Fitting a nanobody to Aspergillus Sin3b

A phenylalanine sits where a helix gives way to a loop in our target, the Aspergillus protein Sin3b. It belongs to a site that mixes hydrophobic and polar side chains.

Target sequence: MSSSEPGRSSQKGSGNDGSMGIMDAASFVNKVKDRFAERPELFNEFLLILQAYQRESRPLRKVYEQVEDLFGGEPDLMKDFKKFLPETTAYGR

Starting nanobody: EVQLVESGGGLVRAGGSLRLSCAASLRDLNPVLIVMGWFRQDPGKEREFVAAIIFISGKTSYPDSVKGRFTISKDNARNAVYLQMNNLKPEDTAVYYCAVLLLVVDTAEEYLYWGQGTQVTVSS

This is the structural model for those sequences.
Amino acid sequence: MSSSEPGRSSQKGSGNDGSMGIMDAASFVNKVKDRFAERPELFNEFLLILQAYQRESRPLRKVYEQVEDLFGGEPDLMKDFKKFLPETTAYGR
Amino acid sequence: EVQLVESGGGLVRAGGSLRLSCAASLRDLNPVLIVMGWFRQDPGKEREFVAAIIFISGKTSYPDSVKGRFTISKDNARNAVYLQMNNLKPEDTAVYYCAVLLLVVDTAEEYLYWGQGTQVTVSS
């Protein structure tokens, strides 16, 4: 069920722990949707990248690279996306 | 439609352990992102985040109040998560709710579902 409009601010509660809880994940998804609201094909591309990783057992490095290309002008989105991924040491290699 | 089935709550003495289970029925859905986890709630208070696991990566998260004592794990084949709670304290007494966040490619929407809750009571 869709619950928010573009102008609604999310309340983060007390402190940001830097980890990806369920509500943080929901906020991230909405942030991506809002950022690409005028280019919804980009949000769909994000979904397709994730689907391909899940269905095709792609290397996580490929997912990281594809999302990095998609989020190229959006460093805050890329920072948040990295929180979904395991130890950062795997991506740069 | 999504259904969450929780189990494993009960009464335990301080210092003891419990293991909660939650299985999600994801019939007719093809989610590209699944984040499952646990919240807890004392009467009259807001729900408190307890643990989460991201299915695609296995990455977990916990607040400081339970870190080191609680461990979340997953079973991909069953779309289930488990919460191992060790060294329980009376302040861990609460109703524990399973939750799942899904991102579904077909609708391009995120969905959040909650279980019915299971009572955990820790006596001193």
């Amino acid at each position: 069920m869709s619950s928010s409009e573009p102008g609604r601010s999310s309340q983060k509660g007390s402190g940001n722990d830097g980890s990806m809880g369920i509500m943080d994940a929901a906020s991230f998804v909405n942030k991506v949707k809002d950022r690409f609201a005028e280019r919804p094909e980009l949000f769909n591309e994000f979904l397709l990248i994730l689907q391909a990783y899940q269905r095709e057992s792609r290397p996580l490095r490929k997912v990281y690279e594809q999302v990095e290309d998609l989020f190229g002008g959006e460093p805050d989105l890329m920072k948040d996306f990295k929180k979904f991924l395991p130890e950062t040491t795997a991506y740069g290699r | 439609e999504v259904q969450l089935v929780e189990s494993g709550g009960g009464l335990v003495r301080a210092g003891g352990s419990l293991r909660l289970s939650c299985a999600a029925s994801l019939r007719d859905l093809n989610p590209v992102l699944i984040v499952m986890g646990w919240f807890r709630q004392d009467p009259g208070k807001e729900r408190e985040f307890v643990a989460a696991i991201i299915f695609i990566s296995g990455k977990t998260s916990y607040p400081d109040s339970v870190k080191g004592r609680f461990t979340i794990s997953k079973d991909n084949a069953r779309n289930a998560v488990y919460l191992q709670m060790n060294n329980l304290k009376p302040e861990d007494t609460a109703v524990y709710y399973c939750a799942v966040l899904l991102l579904v490619v077909d609708t391009a929407e995120e969905y959040l579902y909650w279980g019915q809750g299971t009572q955990v009571t820790v006596s001193s």

That phenylalanine is target F84. All structures and outcomes here are computed, not measured. Each mutant is made from the incumbent, the best design so far, and its edits carry forward only if it wins. Numbering is sequential along each chain.

Problem: Is binding gained or reduced with I54M and L101R?

Solution: Reduced, in the prediction. In CDR2, M54 keeps target F84 but trades M20 for A25. In CDR3, R101 loses target A25 and A26, and the pose shifts. A charge may suit these alanines poorly, though either edit could be responsible.

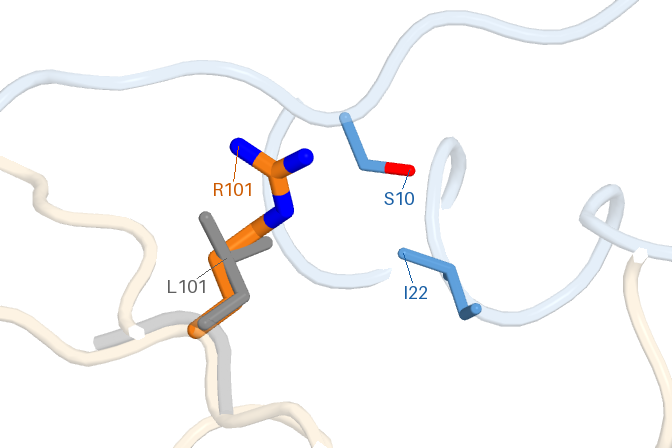
L101R near target S10 and I22, with the old binder laid onto the new pose, the old side chain gray, the new orange and target residues blue. Throughout, dashed lines are the polar contacts of just the one model drawn; the text follows the consensus of the predictions, so the two can differ.

Problem: After A52I and Y111K, does binding go down?

Solution: No, predicted binding stays about level. CDR2's I52 fits closer against target G21 and I22, but binder F49 loses G21, perhaps an even trade. Binder position 111 has no steady contact either way.

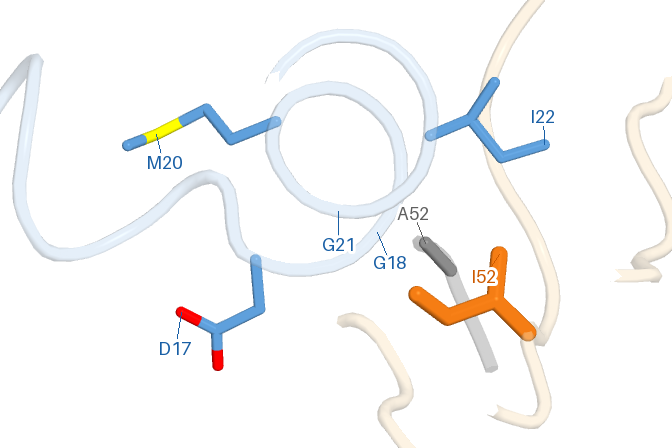
A52I beside target M20, G21 and I22.

Problem: With V32F and K59Y, does the binder hold on any differently?

Solution: Yes, its predicted hold is far weaker. CDR1's V32 originally meets target L50 and Q51, while CDR2's K59 hydrogen-bonds to the backbone of target K83 and L85. The mutant cannot be placed reliably, so contacts cannot explain the loss.

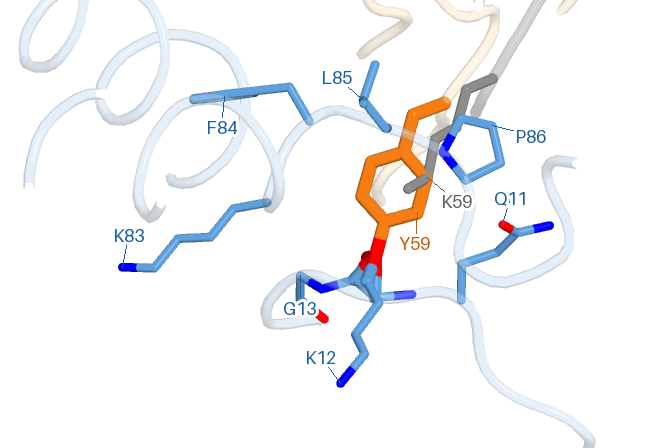
K59Y with target K83, F84, L85 and P86.

Problem: Does G37M leave binding better or worse?

Solution: Worse, as modelled. Binder G37 grazes target I22, whereas methionine finds no steady partner and the pose shifts. The added bulk may disturb neighbouring binder residues.

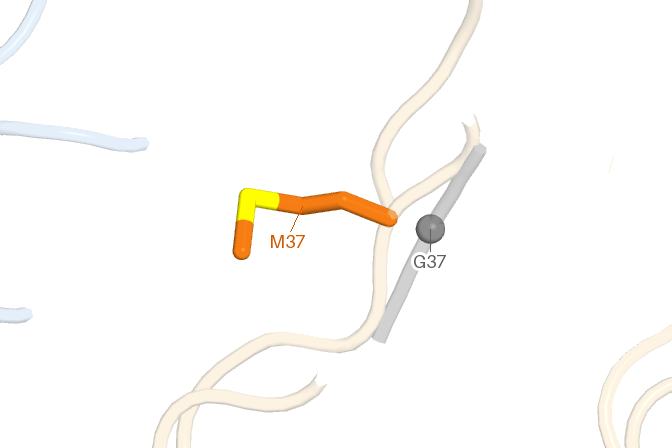
G37M, with the old binder laid onto the new pose.

Problem: Does A108G do anything to binding?

Solution: Not really; it is predicted to be neutral. CDR3 loses a methyl group resting against target F43, apparently dispensable in this design.

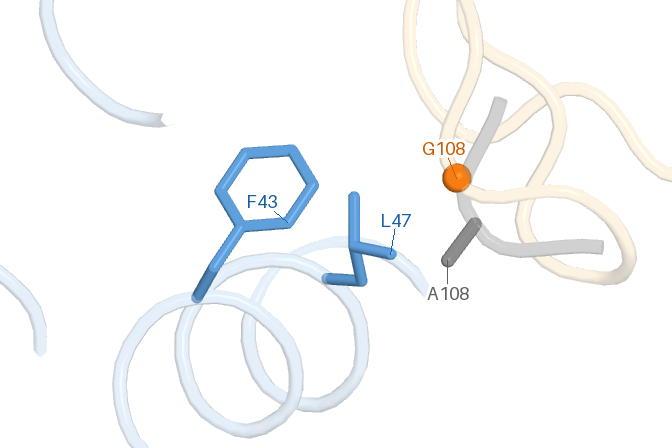
A108G near target F43 and L47.

Problem: Is binding gained or reduced with P31S and K59Y?

Solution: Predicted binding is reduced. The backbone hydrogen bond from binder position 31 moves from target Q54 to Q51. Y59 contacts target M20, F84 and P86 but loses lysine's bonds to the target backbone. Those bonds may matter, although K59Y is not tested alone.

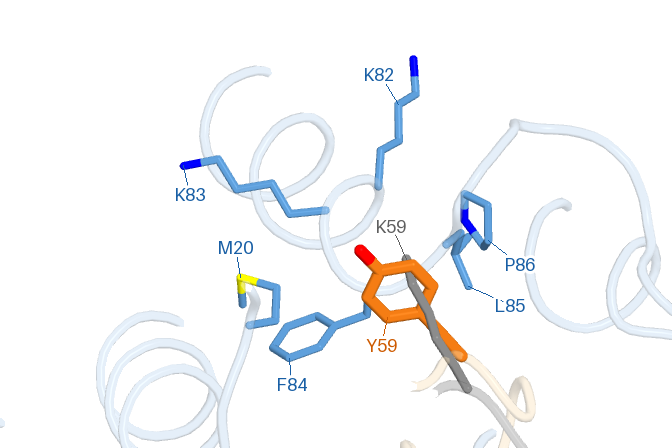
K59Y among target M20, K83, F84, L85 and P86.

Problem: After I56F, does binding go down?

Solution: No, predicted binding goes up. Isoleucine at this CDR2 position touches only target Y53. Phenylalanine reaches target L50, Y53, F81, F84 and L85, and its backbone hydrogen-bonds to Y53. The larger ring probably fills this hydrophobic pocket better. This mutant becomes the incumbent.

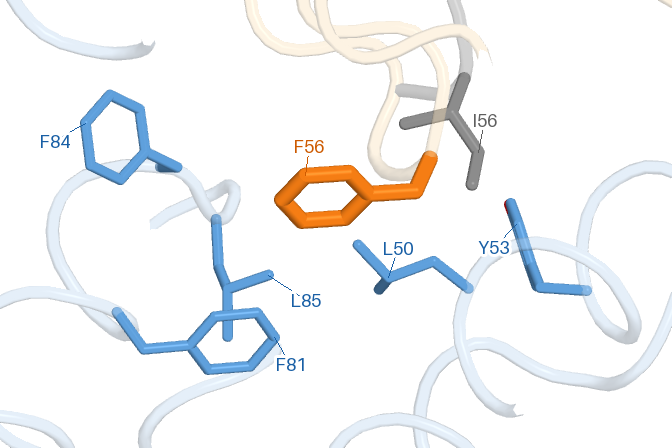
I56F among target L50, Y53, F81, F84 and L85.

Problem: With N30D and A108L, does the binder hold on any differently?

Solution: Yes, it is expected to lose hold. CDR1's D30 hydrogen-bonds to target Q51, and L108 spreads over target V29, N30, K33 and F43. However, the pose shifts and binder V35 and F39 leave target I22, which may outweigh the local gains.

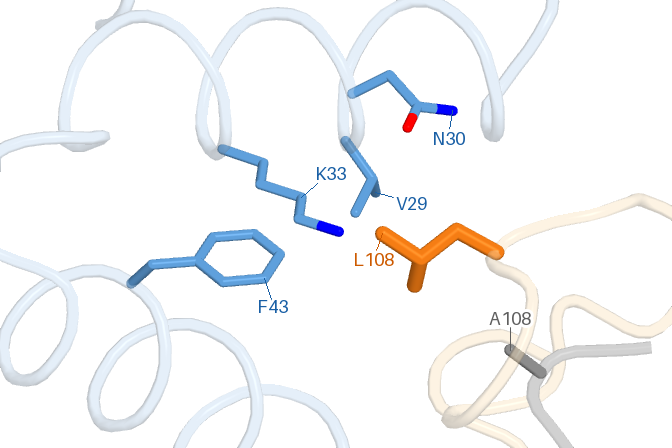
A108L by target V29, N30, K33 and F43, with the old binder laid onto the new pose.

Problem: Do A108G and E110L leave binding better or worse?

Solution: Neither; computed binding looks about equal. G108 loses target F43 but keeps its backbone bond to K33. L110 exchanges a hydrogen bond to target N30 for contact with M1, A26 and V29, so hydrophobic packing may compensate.

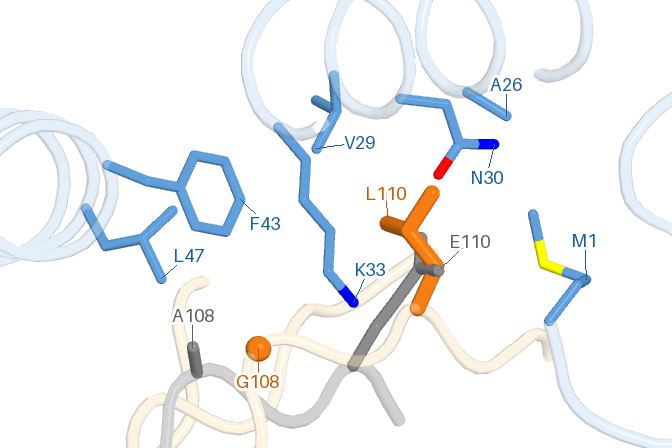
E110L and A108G with target A26, V29, N30, K33 and F43.

Problem: Do F56I and A108E do anything to binding?

Solution: Yes, they weaken predicted binding. E108 gains target L47 and a hydrogen bond to N44, but I56 retains only Y53 in the target pocket. Since I56F alone helps, losing the ring is the likely cause.

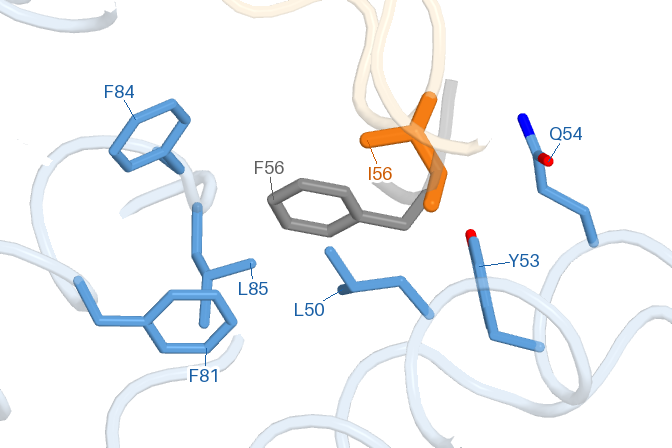
F56I among target L50, Y53, F81 and F84.

Problem: Is binding gained or reduced with V35I and V105N?

Solution: Greatly reduced, in the prediction. CDR1's I35 touches target M20 as well as I22, while CDR3's N105 loses valine's faint contact with target L47 and Q51. The pose shifts, and binder F56 loses its backbone bond to target Y53. These modest changes do not fully explain so large a drop.

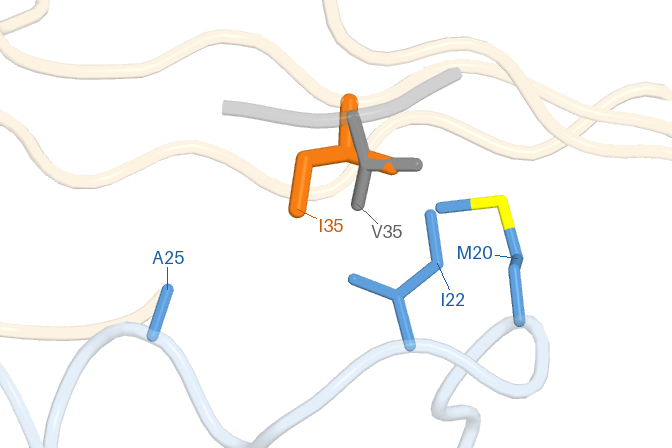
V35I near target M20, I22 and A25, with the old binder laid onto the new pose.

Problem: After G37W, does binding go down?

Solution: Yes, modelled binding falls. Tryptophan meets target G21 and I22 and hydrogen-bonds to the M20 backbone, but binder V35 and S61 lose their own contacts there. As with methionine, bulk seems to displace the binder.

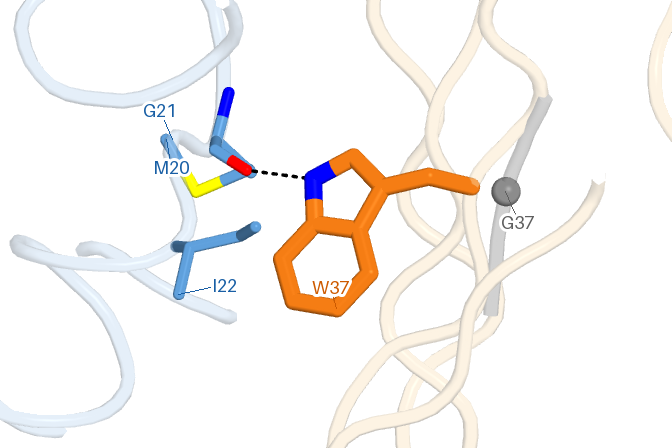
G37W by target M20, G21 and I22, with the old binder laid onto the new pose.

Problem: With V104L and V105R, does the binder hold on any differently?

Solution: Yes, it is predicted to hold on better. Both CDR3 valines only brush the target. R105 lies along target L47, L48 and Q51 and hydrogen-bonds to N44, while L104 has no steady contact. Arginine's long stem and polar tip plausibly suit this mixed surface, though neither edit is isolated. Both join F56 in the new incumbent.

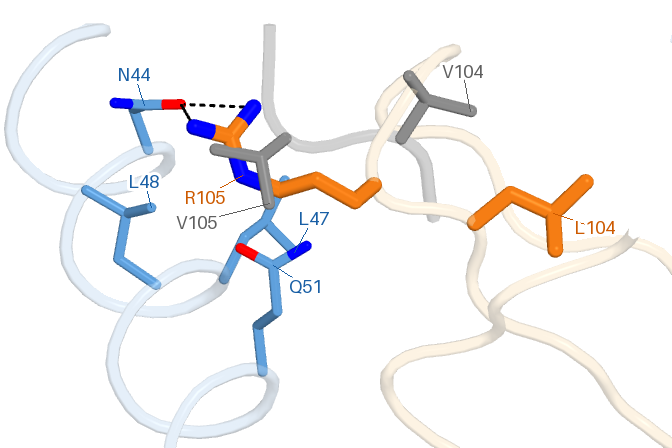
V105R and V104L near target N44, L47, L48 and Q51.

Problem: Do F56Y and R105K leave binding better or worse?

Solution: Far worse, as computed. Y56 gains target L50 but loses Y53, L60 and L85 as the pose shifts. K105 hydrogen-bonds to target Q51 instead of N44 and loses L47. One possible cost is burying tyrosine's hydroxyl in a hydrophobic pocket.

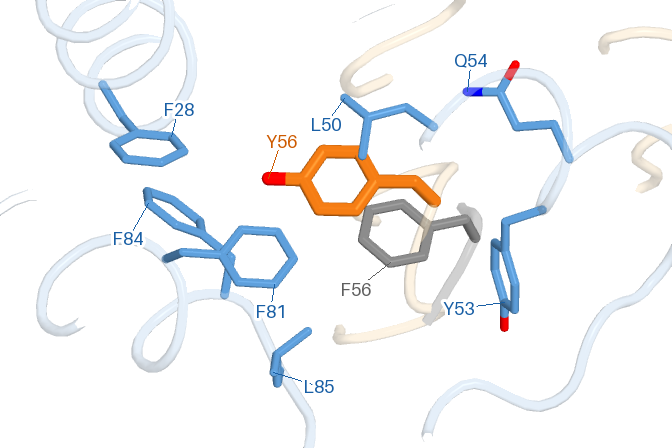
F56Y among target L50, Y53, F81, F84 and L85.

Problem: Does A108G do anything to this incumbent's binding?

Solution: Yes, it weakens it in the model. The backbone bond to target K33 survives, but the pose shifts, and binder L33, F39 and F49 lose target F84, M23 and G21, respectively. Glycine may loosen CDR3, though its contacts do not explain why earlier designs tolerate it.

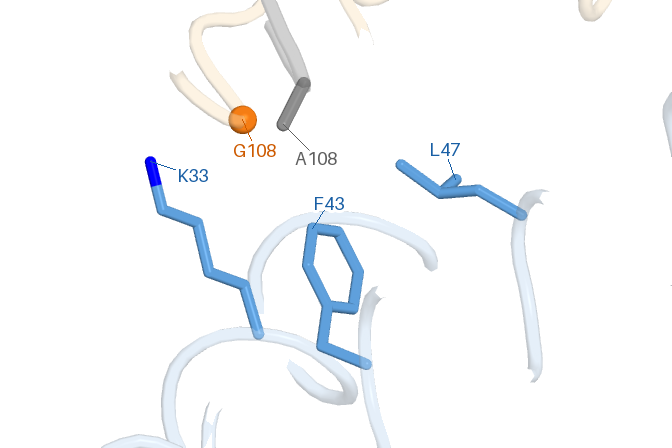
A108G with target K33, F43 and L47.

Problem: Is binding gained or reduced with R105K alone?

Solution: Neither; predicted binding is about unchanged. Lysine still lies against target L47, L48 and Q51, so the bond to target N44 seems dispensable. This also points to F56Y as the main liability when the two are paired. The incumbent keeps R105.

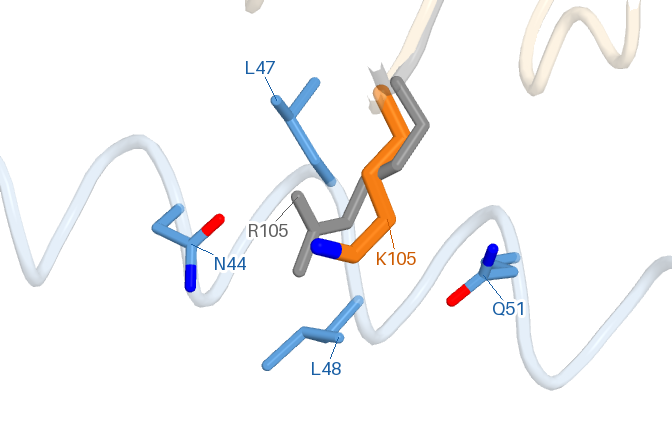
R105K beside target N44, L47, L48 and Q51.

Problem: After F56M and L101I, does binding go down?

Solution: Yes, predicted binding drops sharply. M56 gains target L50 but loses Y53, L60 and L85, while I101 trades target A25 for I22, and the pose shifts. Flexible methionine may be a poor substitute for a flat ring, but either edit could contribute.

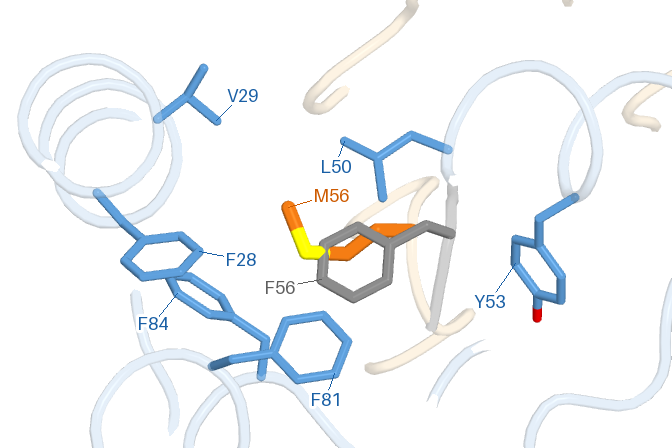
F56M among target L50, Y53, F81 and F84, with the old binder laid onto the new pose.

The best design carries I56F, V104L and V105R. It is predicted to bind far better than the start, with moderate confidence in its interface.

Final sequence: EVQLVESGGGLVRAGGSLRLSCAASLRDLNPVLIVMGWFRQDPGKEREFVAAIIFFSGKTSYPDSVKGRFTISKDNARNAVYLQMNNLKPEDTAVYYCAVLLLLRDTAEEYLYWGQGTQVTVSS

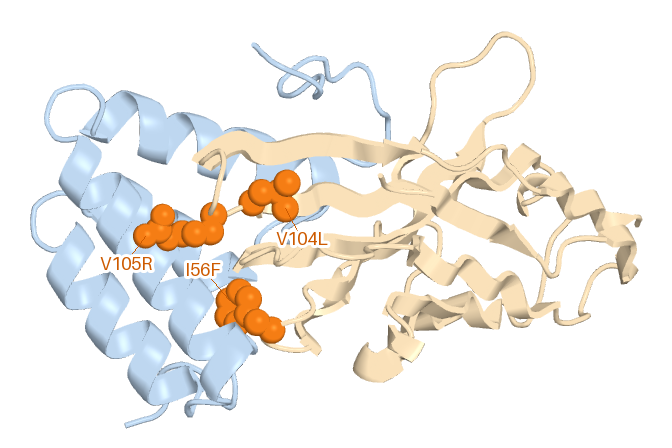
The final complex, with the target pale blue, the binder pale orange and side chains that differ from the start as orange spheres.

The predictions favor phenylalanine at binder position 56, in the pocket of target Y53, L60, F81, F84 and L85. At binder position 105, alongside L104, they favor a long arginine or lysine across target L47, L48 and Q51.

The supporting contacts are partly hydrophobic: binder V35 and F39 cover target I22, and binder L101 covers target A25 and A26. Others are polar: binder S57, K59 and S61 hydrogen-bond to the target backbone, and binder E109 and E110 form salt bridges with target K33.

The predictions disfavor bulk at binder position 37 and, in the final design, glycine at 108. Less certainly, because the edits come in pairs, they disfavor tyrosine or methionine at 56, tyrosine at 59 and replacing L101. Above all, they favor adding contacts while leaving the binder's pose intact.